A binder at this site on a cyanobacterial NUDIX hydrolase faced a mixed chemical problem: a largely helical surface on which leucine, proline, methionine and tyrosine side chains lay beside charged and amide groups. A nanobody (VHH) was edited against this surface, each design being made from and compared with the best so far, termed the reference. All structures and outcomes were computational predictions, and none was measured.

Target sequence: MAKITTLSIPQSAVIPYRIQDGKLEILLITSSGGKRWIIPKGMIEIFMKPHDSAAKEAWEEAGVVGEVSETPIGTYSYKKSGCTFLVEVFALRVDTVFHHWPEAKIRKREWLSYKQAIKRIEESDLKQILLEFPLHIMSV

Starting nanobody: QVQLVESGGGLVRTGGSLRLSCAASGSIIRANNVKWYRQAPGLQREWIATIDILGVALYASSVEGRFTGSRENEETVYLYLNNLEPEDTAVYYCEVSDLRLRRSYWGQGTQVTVSS

Predicted structure:
Amino acid sequence: MAKITTLSIPQSAVIPYRIQDGKLEILLITSSGGKRWIIPKGMIEIFMKPHDSAAKEAWEEAGVVGEVSETPIGTYSYKKSGCTFLVEVFALRVDTVFHHWPEAKIRKREWLSYKQAIKRIEESDLKQILLEFPLHIMSV
Amino acid sequence: QVQLVESGGGLVRTGGSLRLSCAASGSIIRANNVKWYRQAPGLQREWIATIDILGVALYASSVEGRFTGSRENEETVYLYLNNLEPEDTAVYYCEVSDLRLRRSYWGQGTQVTVSS
């Protein structure tokens, strides 16, 4: 009923990353409409933990697999079609980049330096999560 | 006890420049993101910049292009304020959120006053 409209619809996402020659790189993909650069994300599949669901999205949307963090590194929300979505964001250390993947024909992907990935992302809350990203993945 | 100290504020004419610093002993500056905020009289505190541990900075639209943050040494972060306007008059604060300890550290602020 009407009171449920204040509940957030859960999604999960990953920031796919690698360390290349000592430098942090982030993999971004285009949205399904092709207009924006985003991280892999989707609805959390029933009976699946959020981080496992996000890793599955990374395979389907970006063609990468690796080790996904069990705890989220941040959350953000956005509105679409009158609904509010709450996105849990996890880190994915990429082990394998596949040449062929399920959504290859509708998505582009690009490895970017950490700084360029921040510039490419349009969503301000996701930029803030990216600014904290090194703290979550680097030993200090 | 960890203490952040802002300095570098003062009185400057419109179009002038200032350099603010945020300093602390130990590793808190080196090991964490540093955020800058300002608070004008009667207004809420406003985020204006974040300088991450890798030296990458993000700015609020109100100051982008005029303000530059940098990490020039391991105990200090600077915020360069250029082409100042009277609307930039505020107390400027730096903040560090230590995610490991789940603590926020703030300085006492430094006053910036821009006269016409």
């Amino acid at each position: 009923m009407a009171k449920i409209t204040t509940l957030s619809i859960p999604q999960s996402a990953v920031i796919p990353y690698r360390i290349q020659d000592g430098k942090l790189e982030i993999l971004l993909i285009t949205s399904s409409g092709g207009k924006r650069w985003i991280i892999p994300k989707g609805m959390i599949e029933i009976f699946m933990k959020p981080h496992d669901s996000a890793a599955k999205e990374a395979w389907e949307e970006a063609g990468v697999v690796g080790e996904v963090s069990e705890t989220p590194i941040g959350t953000y929300s956005y509105k679409k079609s009158g609904c509010t979505f709450l996105v849990e964001v996890f880190a994915l250390r990429v082990d394998t980049v596949f040449h062929h993947w399920p959504e290859a024909k509708i998505r582009k992907r690009e490895w970017l330096s950490y700084k360029q990935a921040i510039k490419r992302i349009e969503e301000s809350d996701l930029k803030q999560i990216l600014l904290e990203f090194p703290l979550h993945i680097m030993s200090v | 006890q960890v203490q952040l100290v802002e300095s570098g504020g003062g009185l400057v004419r419109t179009g002038g420049s200032l350099r603010l610093s945020c300093a602390a002993s130990g590793s808190i500056i080196r090991a964490n993101n540093v955020k800058w905020y300002r608070q004008a009289p009667g207004l809420q505190r406003e985020w204006i910049a974040t300088i991450d541990i890798l030296g990458v900075a993000l700015y609020a639209s109100s100051v982008e292009g005029r303000f530059t943050g940098s990490r020039e040494n391991e105990e200090t972060v600077y915020l360069y304020l250029n082409n100042l306007e009277p609307e930039d008059t505020a107390v400027y604060y730096c903040e560090v959120s230590d995610l490991r300890l789940r603590r926020s550290y703030w300085g006492q602020g430094t006053q910036v006053t821009v006269s016409s």

Residues were numbered sequentially along each chain, not by an antibody scheme. Of those named here, L24 and all from Y114 onward belonged to the target, and the rest to the binder.

The first edit, L54W, enlarged a CDR2 leucine that lay against target Y114, P134 and M138. It was predicted to be neutral and was not kept. The tryptophan reached L24 but gave up M138, while binder I53 lost P134, so gains and losses may have cancelled.

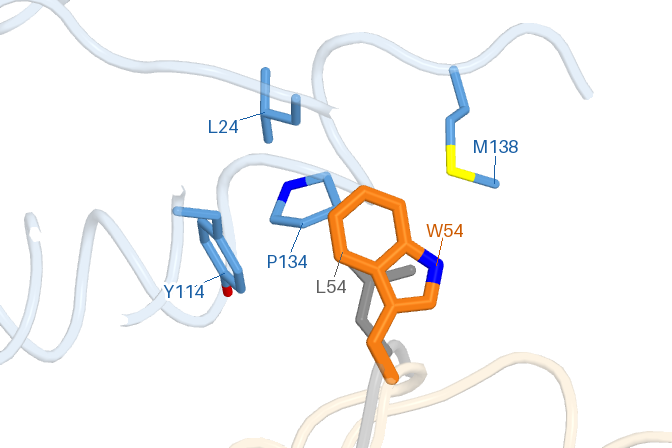
L54W beside target L24, Y114, P134 and M138, with the old side chain gray, the new one orange and target residues blue. Only one of the repeated predictions is pictured each time, with dashes for its possible hydrogen bonds; the text counts only contacts that most of the models share.

I53Y put an aromatic ring in place of the CDR2 isoleucine resting on target P134 and L135. Predicted binding was much weaker. The complex could not be modelled reliably, perhaps because the ring needed more room than this patch offered.

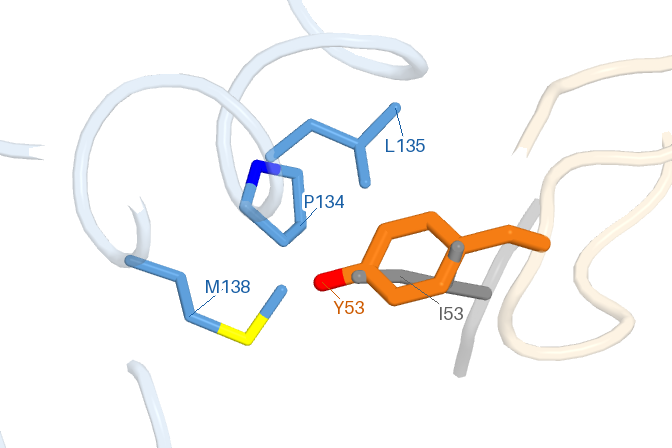
I53Y with target P134, L135 and M138.

D52E lengthened the CDR2 aspartate that hydrogen-bonded to target Y114 and touched both Y114 and L131. The edit was expected to hurt greatly. No dependable binding mode emerged, and the extra methylene may have pushed the carboxylate past its partner.

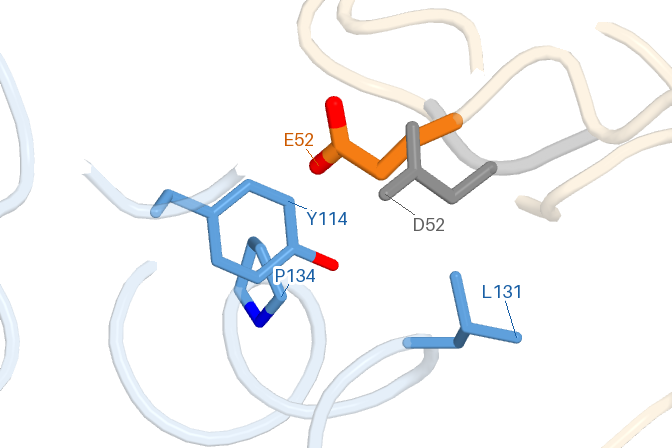
D52E with target Y114, L131 and P134.

In CDR1, N33R replaced an asparagine hydrogen-bonded to the backbone of target L131. This design was expected to be a far weaker binder. Its placement was uncertain, and a long, charged arginine plausibly could not reproduce a short amide's close approach to the main chain.

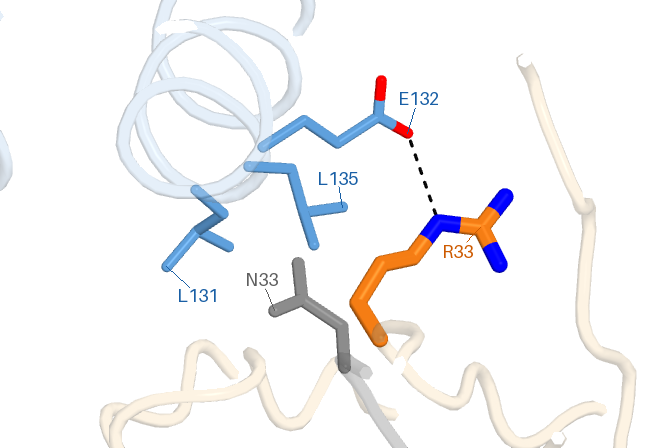
N33R with target L131, E132 and L135.

L58N exchanged the CDR2 leucine lying on target K127 and L131 for a polar residue of similar size. It was predicted to be strongly deleterious. No convincing complex was obtained, possibly because an amide was a poor cover for L131 and the aliphatic stem of K127.

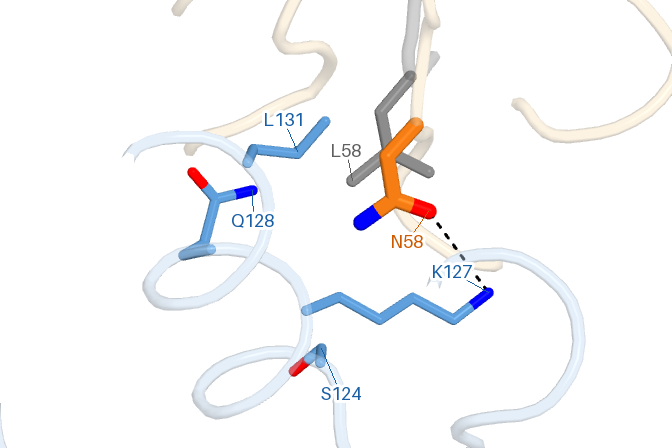
L58N with target S124, K127, Q128 and L131.

I53W introduced an indole where isoleucine met target P134 and L135. Predicted binding was much weaker. As with tyrosine, the binding mode was unresolved, suggesting that large aromatics fitted this position badly.

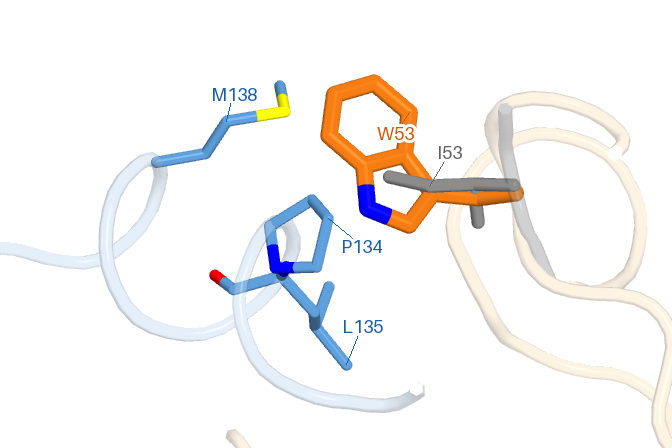
I53W with target P134, L135 and M138.

D52P substituted proline for the aspartate that bonded to target Y114 and leaned on L131. The edit was expected to hurt severely. The nanobody could not be placed with confidence; proline lacks a hydrogen-bonding side chain and may also have distorted CDR2.

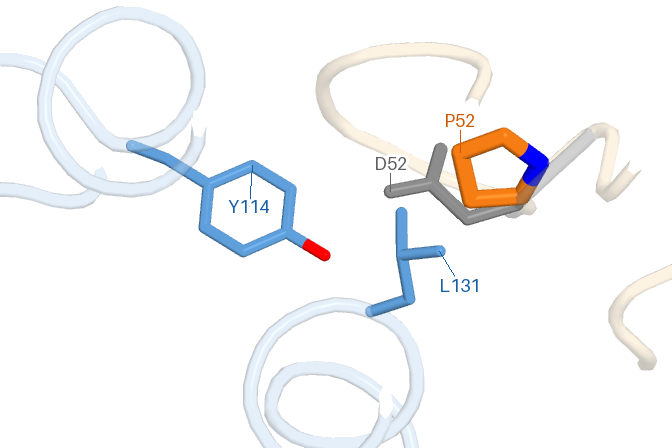
D52P laid onto the reference pose, with target Y114 and L131.

T50H/D52N changed both a CDR2 threonine that touched target L131 and the aspartate bonded to Y114. Predicted binding was much stronger, and this design became the reference. H50 hydrogen-bonded to Q128 and lay against L131 and E132, while N52 kept the Y114 bond and added one to the L131 backbone. Elsewhere, binder K35 formed a salt bridge with E132, W47 and L58 met Q128, and L54 lost M138. Unlike aspartate, asparagine can donate a hydrogen bond to a backbone carbonyl, and histidine reaches farther than threonine. Either could have mattered, and neither edit was tested alone.

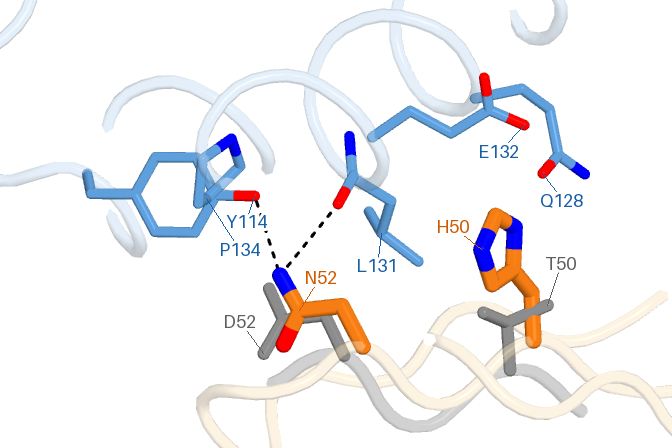
T50H/D52N with target Y114, Q128, L131 and E132.

H50F/L99A removed the imidazole bonded to target Q128 and shortened a CDR3 leucine that now contacted L135 and H136. The pair was predicted to be highly deleterious. No reliable arrangement was found, and the cause could have been the missing hydrogen bond, the reduced nonpolar cover, or both.

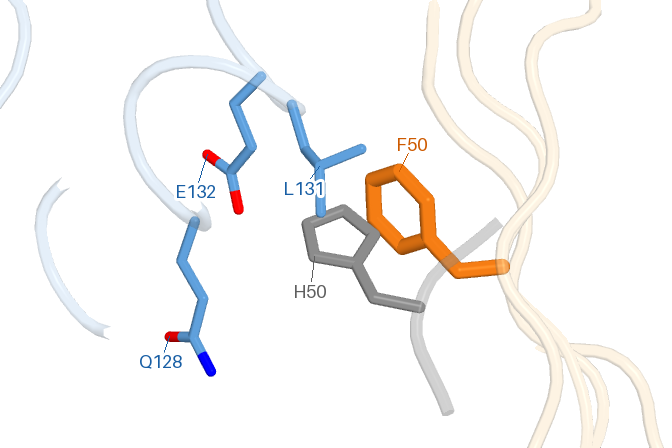
H50F with target Q128, L131 and E132.

N33Q/L54G extended the amide bonded to the target L131 backbone and deleted the side chain lying on Y114 and P134. The design was expected to be a much weaker binder. Its orientation was poorly defined. Glutamine may have overshot the backbone, or glycine may have cost packing and loosened the loop.

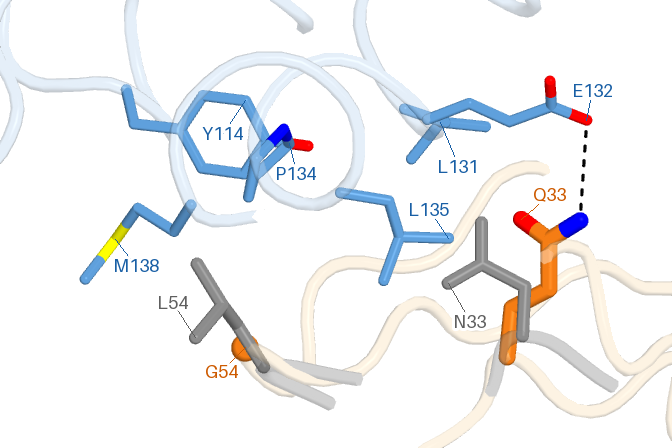
N33Q/L54G with target Y114, L131, P134 and L135.

L54W was then made on the T50H/D52N reference, where the leucine touched target Y114 and P134. It was expected to help and was carried forward. The indole kept both partners and extended to L24. Here the leucine had no M138 contact to surrender, which may explain why the same edit had earlier been neutral.

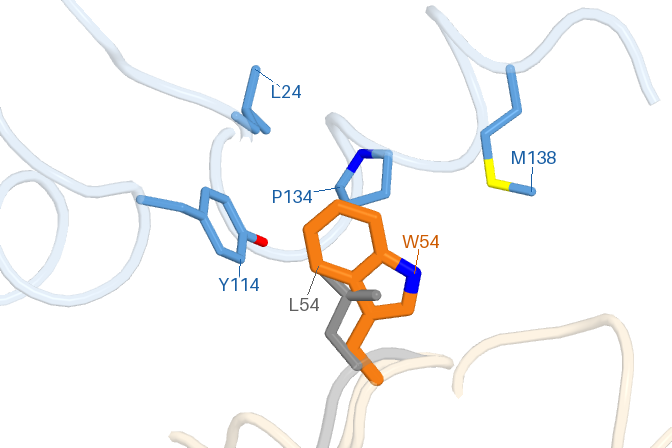
L54W with target L24, Y114, P134 and M138.

L99F placed a ring where the CDR3 leucine met target L135 and H136. It was predicted to be beneficial and joined the reference. Phenylalanine had the same partners, and the salt bridge from binder K35 to E132 disappeared. The contacts did not explain the gain, although a broader, flatter side chain may have fitted more closely.

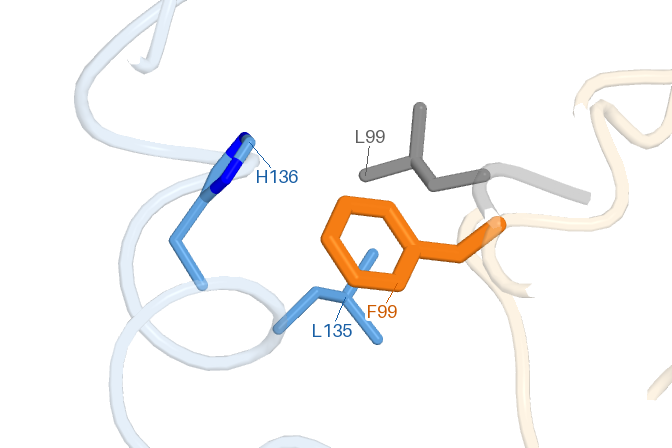
L99F with target L135 and H136.

N33R/I53V replaced the asparagine bonded to the target L131 backbone and trimmed the isoleucine on P134 and L135. Predicted binding was far weaker. No trustworthy complex resulted. Because N33R alone had behaved similarly, little could be inferred about valine.

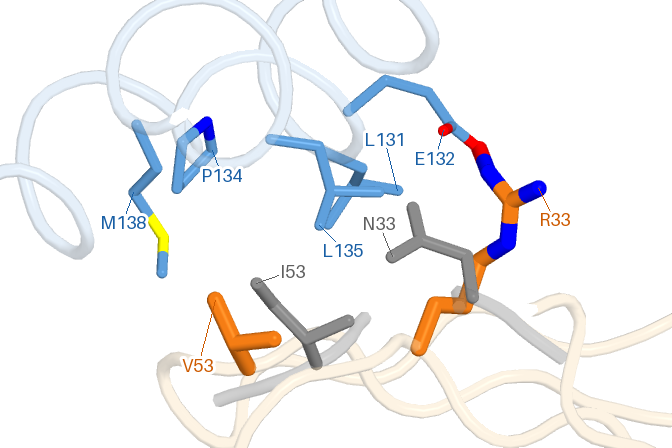
N33R/I53V with target L131, P134 and L135.

N52Q added a methylene to the amide that linked target Y114 and the L131 backbone. It was expected to hurt considerably. The binding mode became uncertain, as it had with glutamate, suggesting that length mattered even when the functional group was preserved.

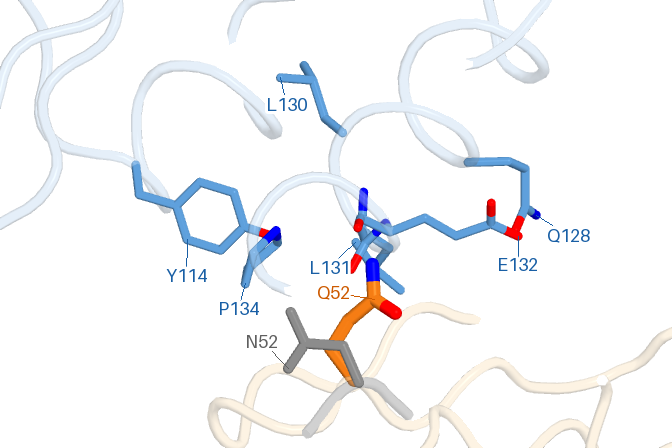
N52Q laid onto the reference pose, with target Y114, Q128, L131 and P134.

L58I moved the branch point of the side chain resting on target K127, Q128 and L131. The edit was predicted to be neutral, and leucine was retained. Isoleucine kept those partners, and binder V56 additionally touched L131. Nonpolar character seemed more important here than exact shape.

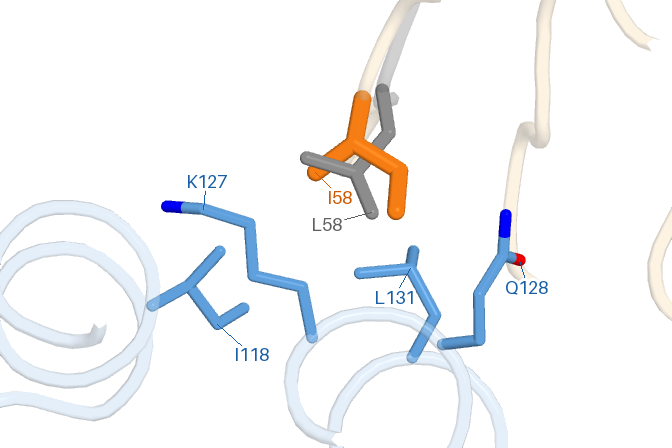
L58I with target I118, K127, Q128 and L131.

A31L/L58D enlarged a CDR1 alanine that grazed target L135 and put a charge in place of the leucine on K127, Q128 and L131. This design was expected to be a far weaker binder. L31 still only brushed L135, and binder V56 reached L131. D58 hydrogen-bonded to Q128 but lost the leucine's packing. Given L58N, that loss was the likelier cause, although A31L could have contributed.

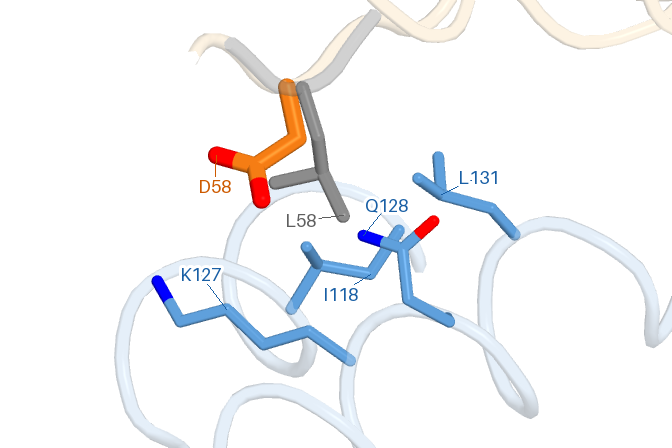
L58D with target I118, K127, Q128 and L131.

N52D/W54L restored the starting residues at both positions. In the reference, N52 bonded to target Y114 and the L131 backbone, and W54 touched L24, Y114, P134 and by now M138. Predicted binding was weaker. D52 kept the Y114 bond without the backbone bond, and L54 fell short of L24. The earlier benefit of tryptophan suggested that its removal contributed, leaving the share of N52D unknown.

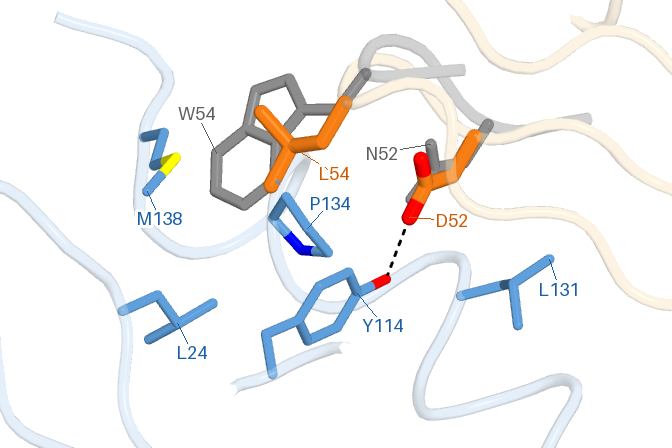
N52D/W54L with target L24, Y114, L131, P134 and M138.

N52V put a branched hydrocarbon in place of the amide bonded to target Y114 and the L131 backbone. It was predicted to be strongly deleterious. No well-defined complex was modelled, probably because the valine side chain could make neither hydrogen bond.

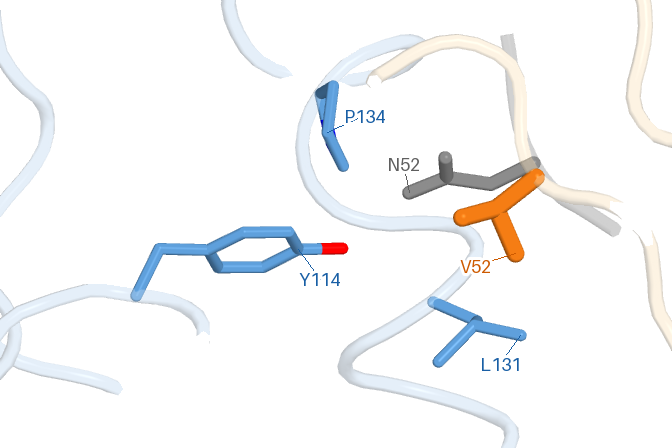
N52V laid onto the reference pose, with target Y114, L131 and P134.

The best design overall carried T50H/D52N/L54W/L99F. Its interface was modelled with confidence, and its predicted binding was much stronger than that of the starting nanobody.

Final nanobody: QVQLVESGGGLVRTGGSLRLSCAASGSIIRANNVKWYRQAPGLQREWIAHINIWGVALYASSVEGRFTGSRENEETVYLYLNNLEPEDTAVYYCEVSDFRLRRSYWGQGTQVTVSS

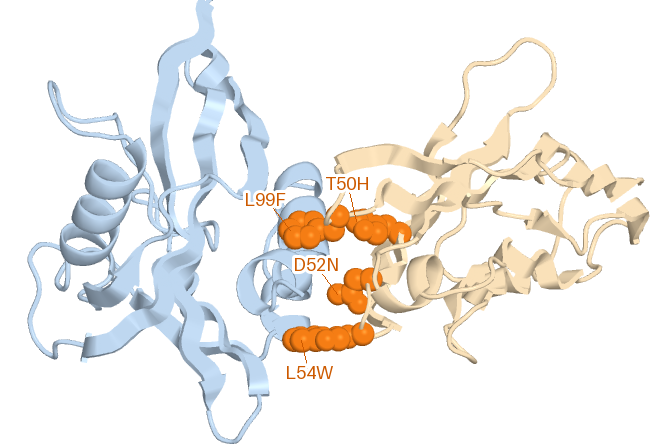
The whole final complex, with the target pale blue, the binder pale orange and side chains differing from the start as orange spheres.

The predictions favored a binder that set compact polar groups around target L131 and surrounded them with nonpolar packing. At the centre, they favored asparagine at binder position 33 for the L131 backbone, and the pairing of H50, bonded to Q128, with N52, bonded to Y114 and the L131 backbone. Around these, they favored isoleucine at 53 against P134 and L135, and leucine or isoleucine at 58 against K127, Q128 and L131; V56 covered Y114 and K115 but was never varied. Aromatic bulk suited position 54 once H50 and N52 were present, with tryptophan spanning L24, Y114, P134 and M138, and position 99, with phenylalanine on L135 and H136. The predictions disfavored arginine at 33, longer or nonpolar residues at 52, large aromatics at 53, and small polar or acidic residues at 58.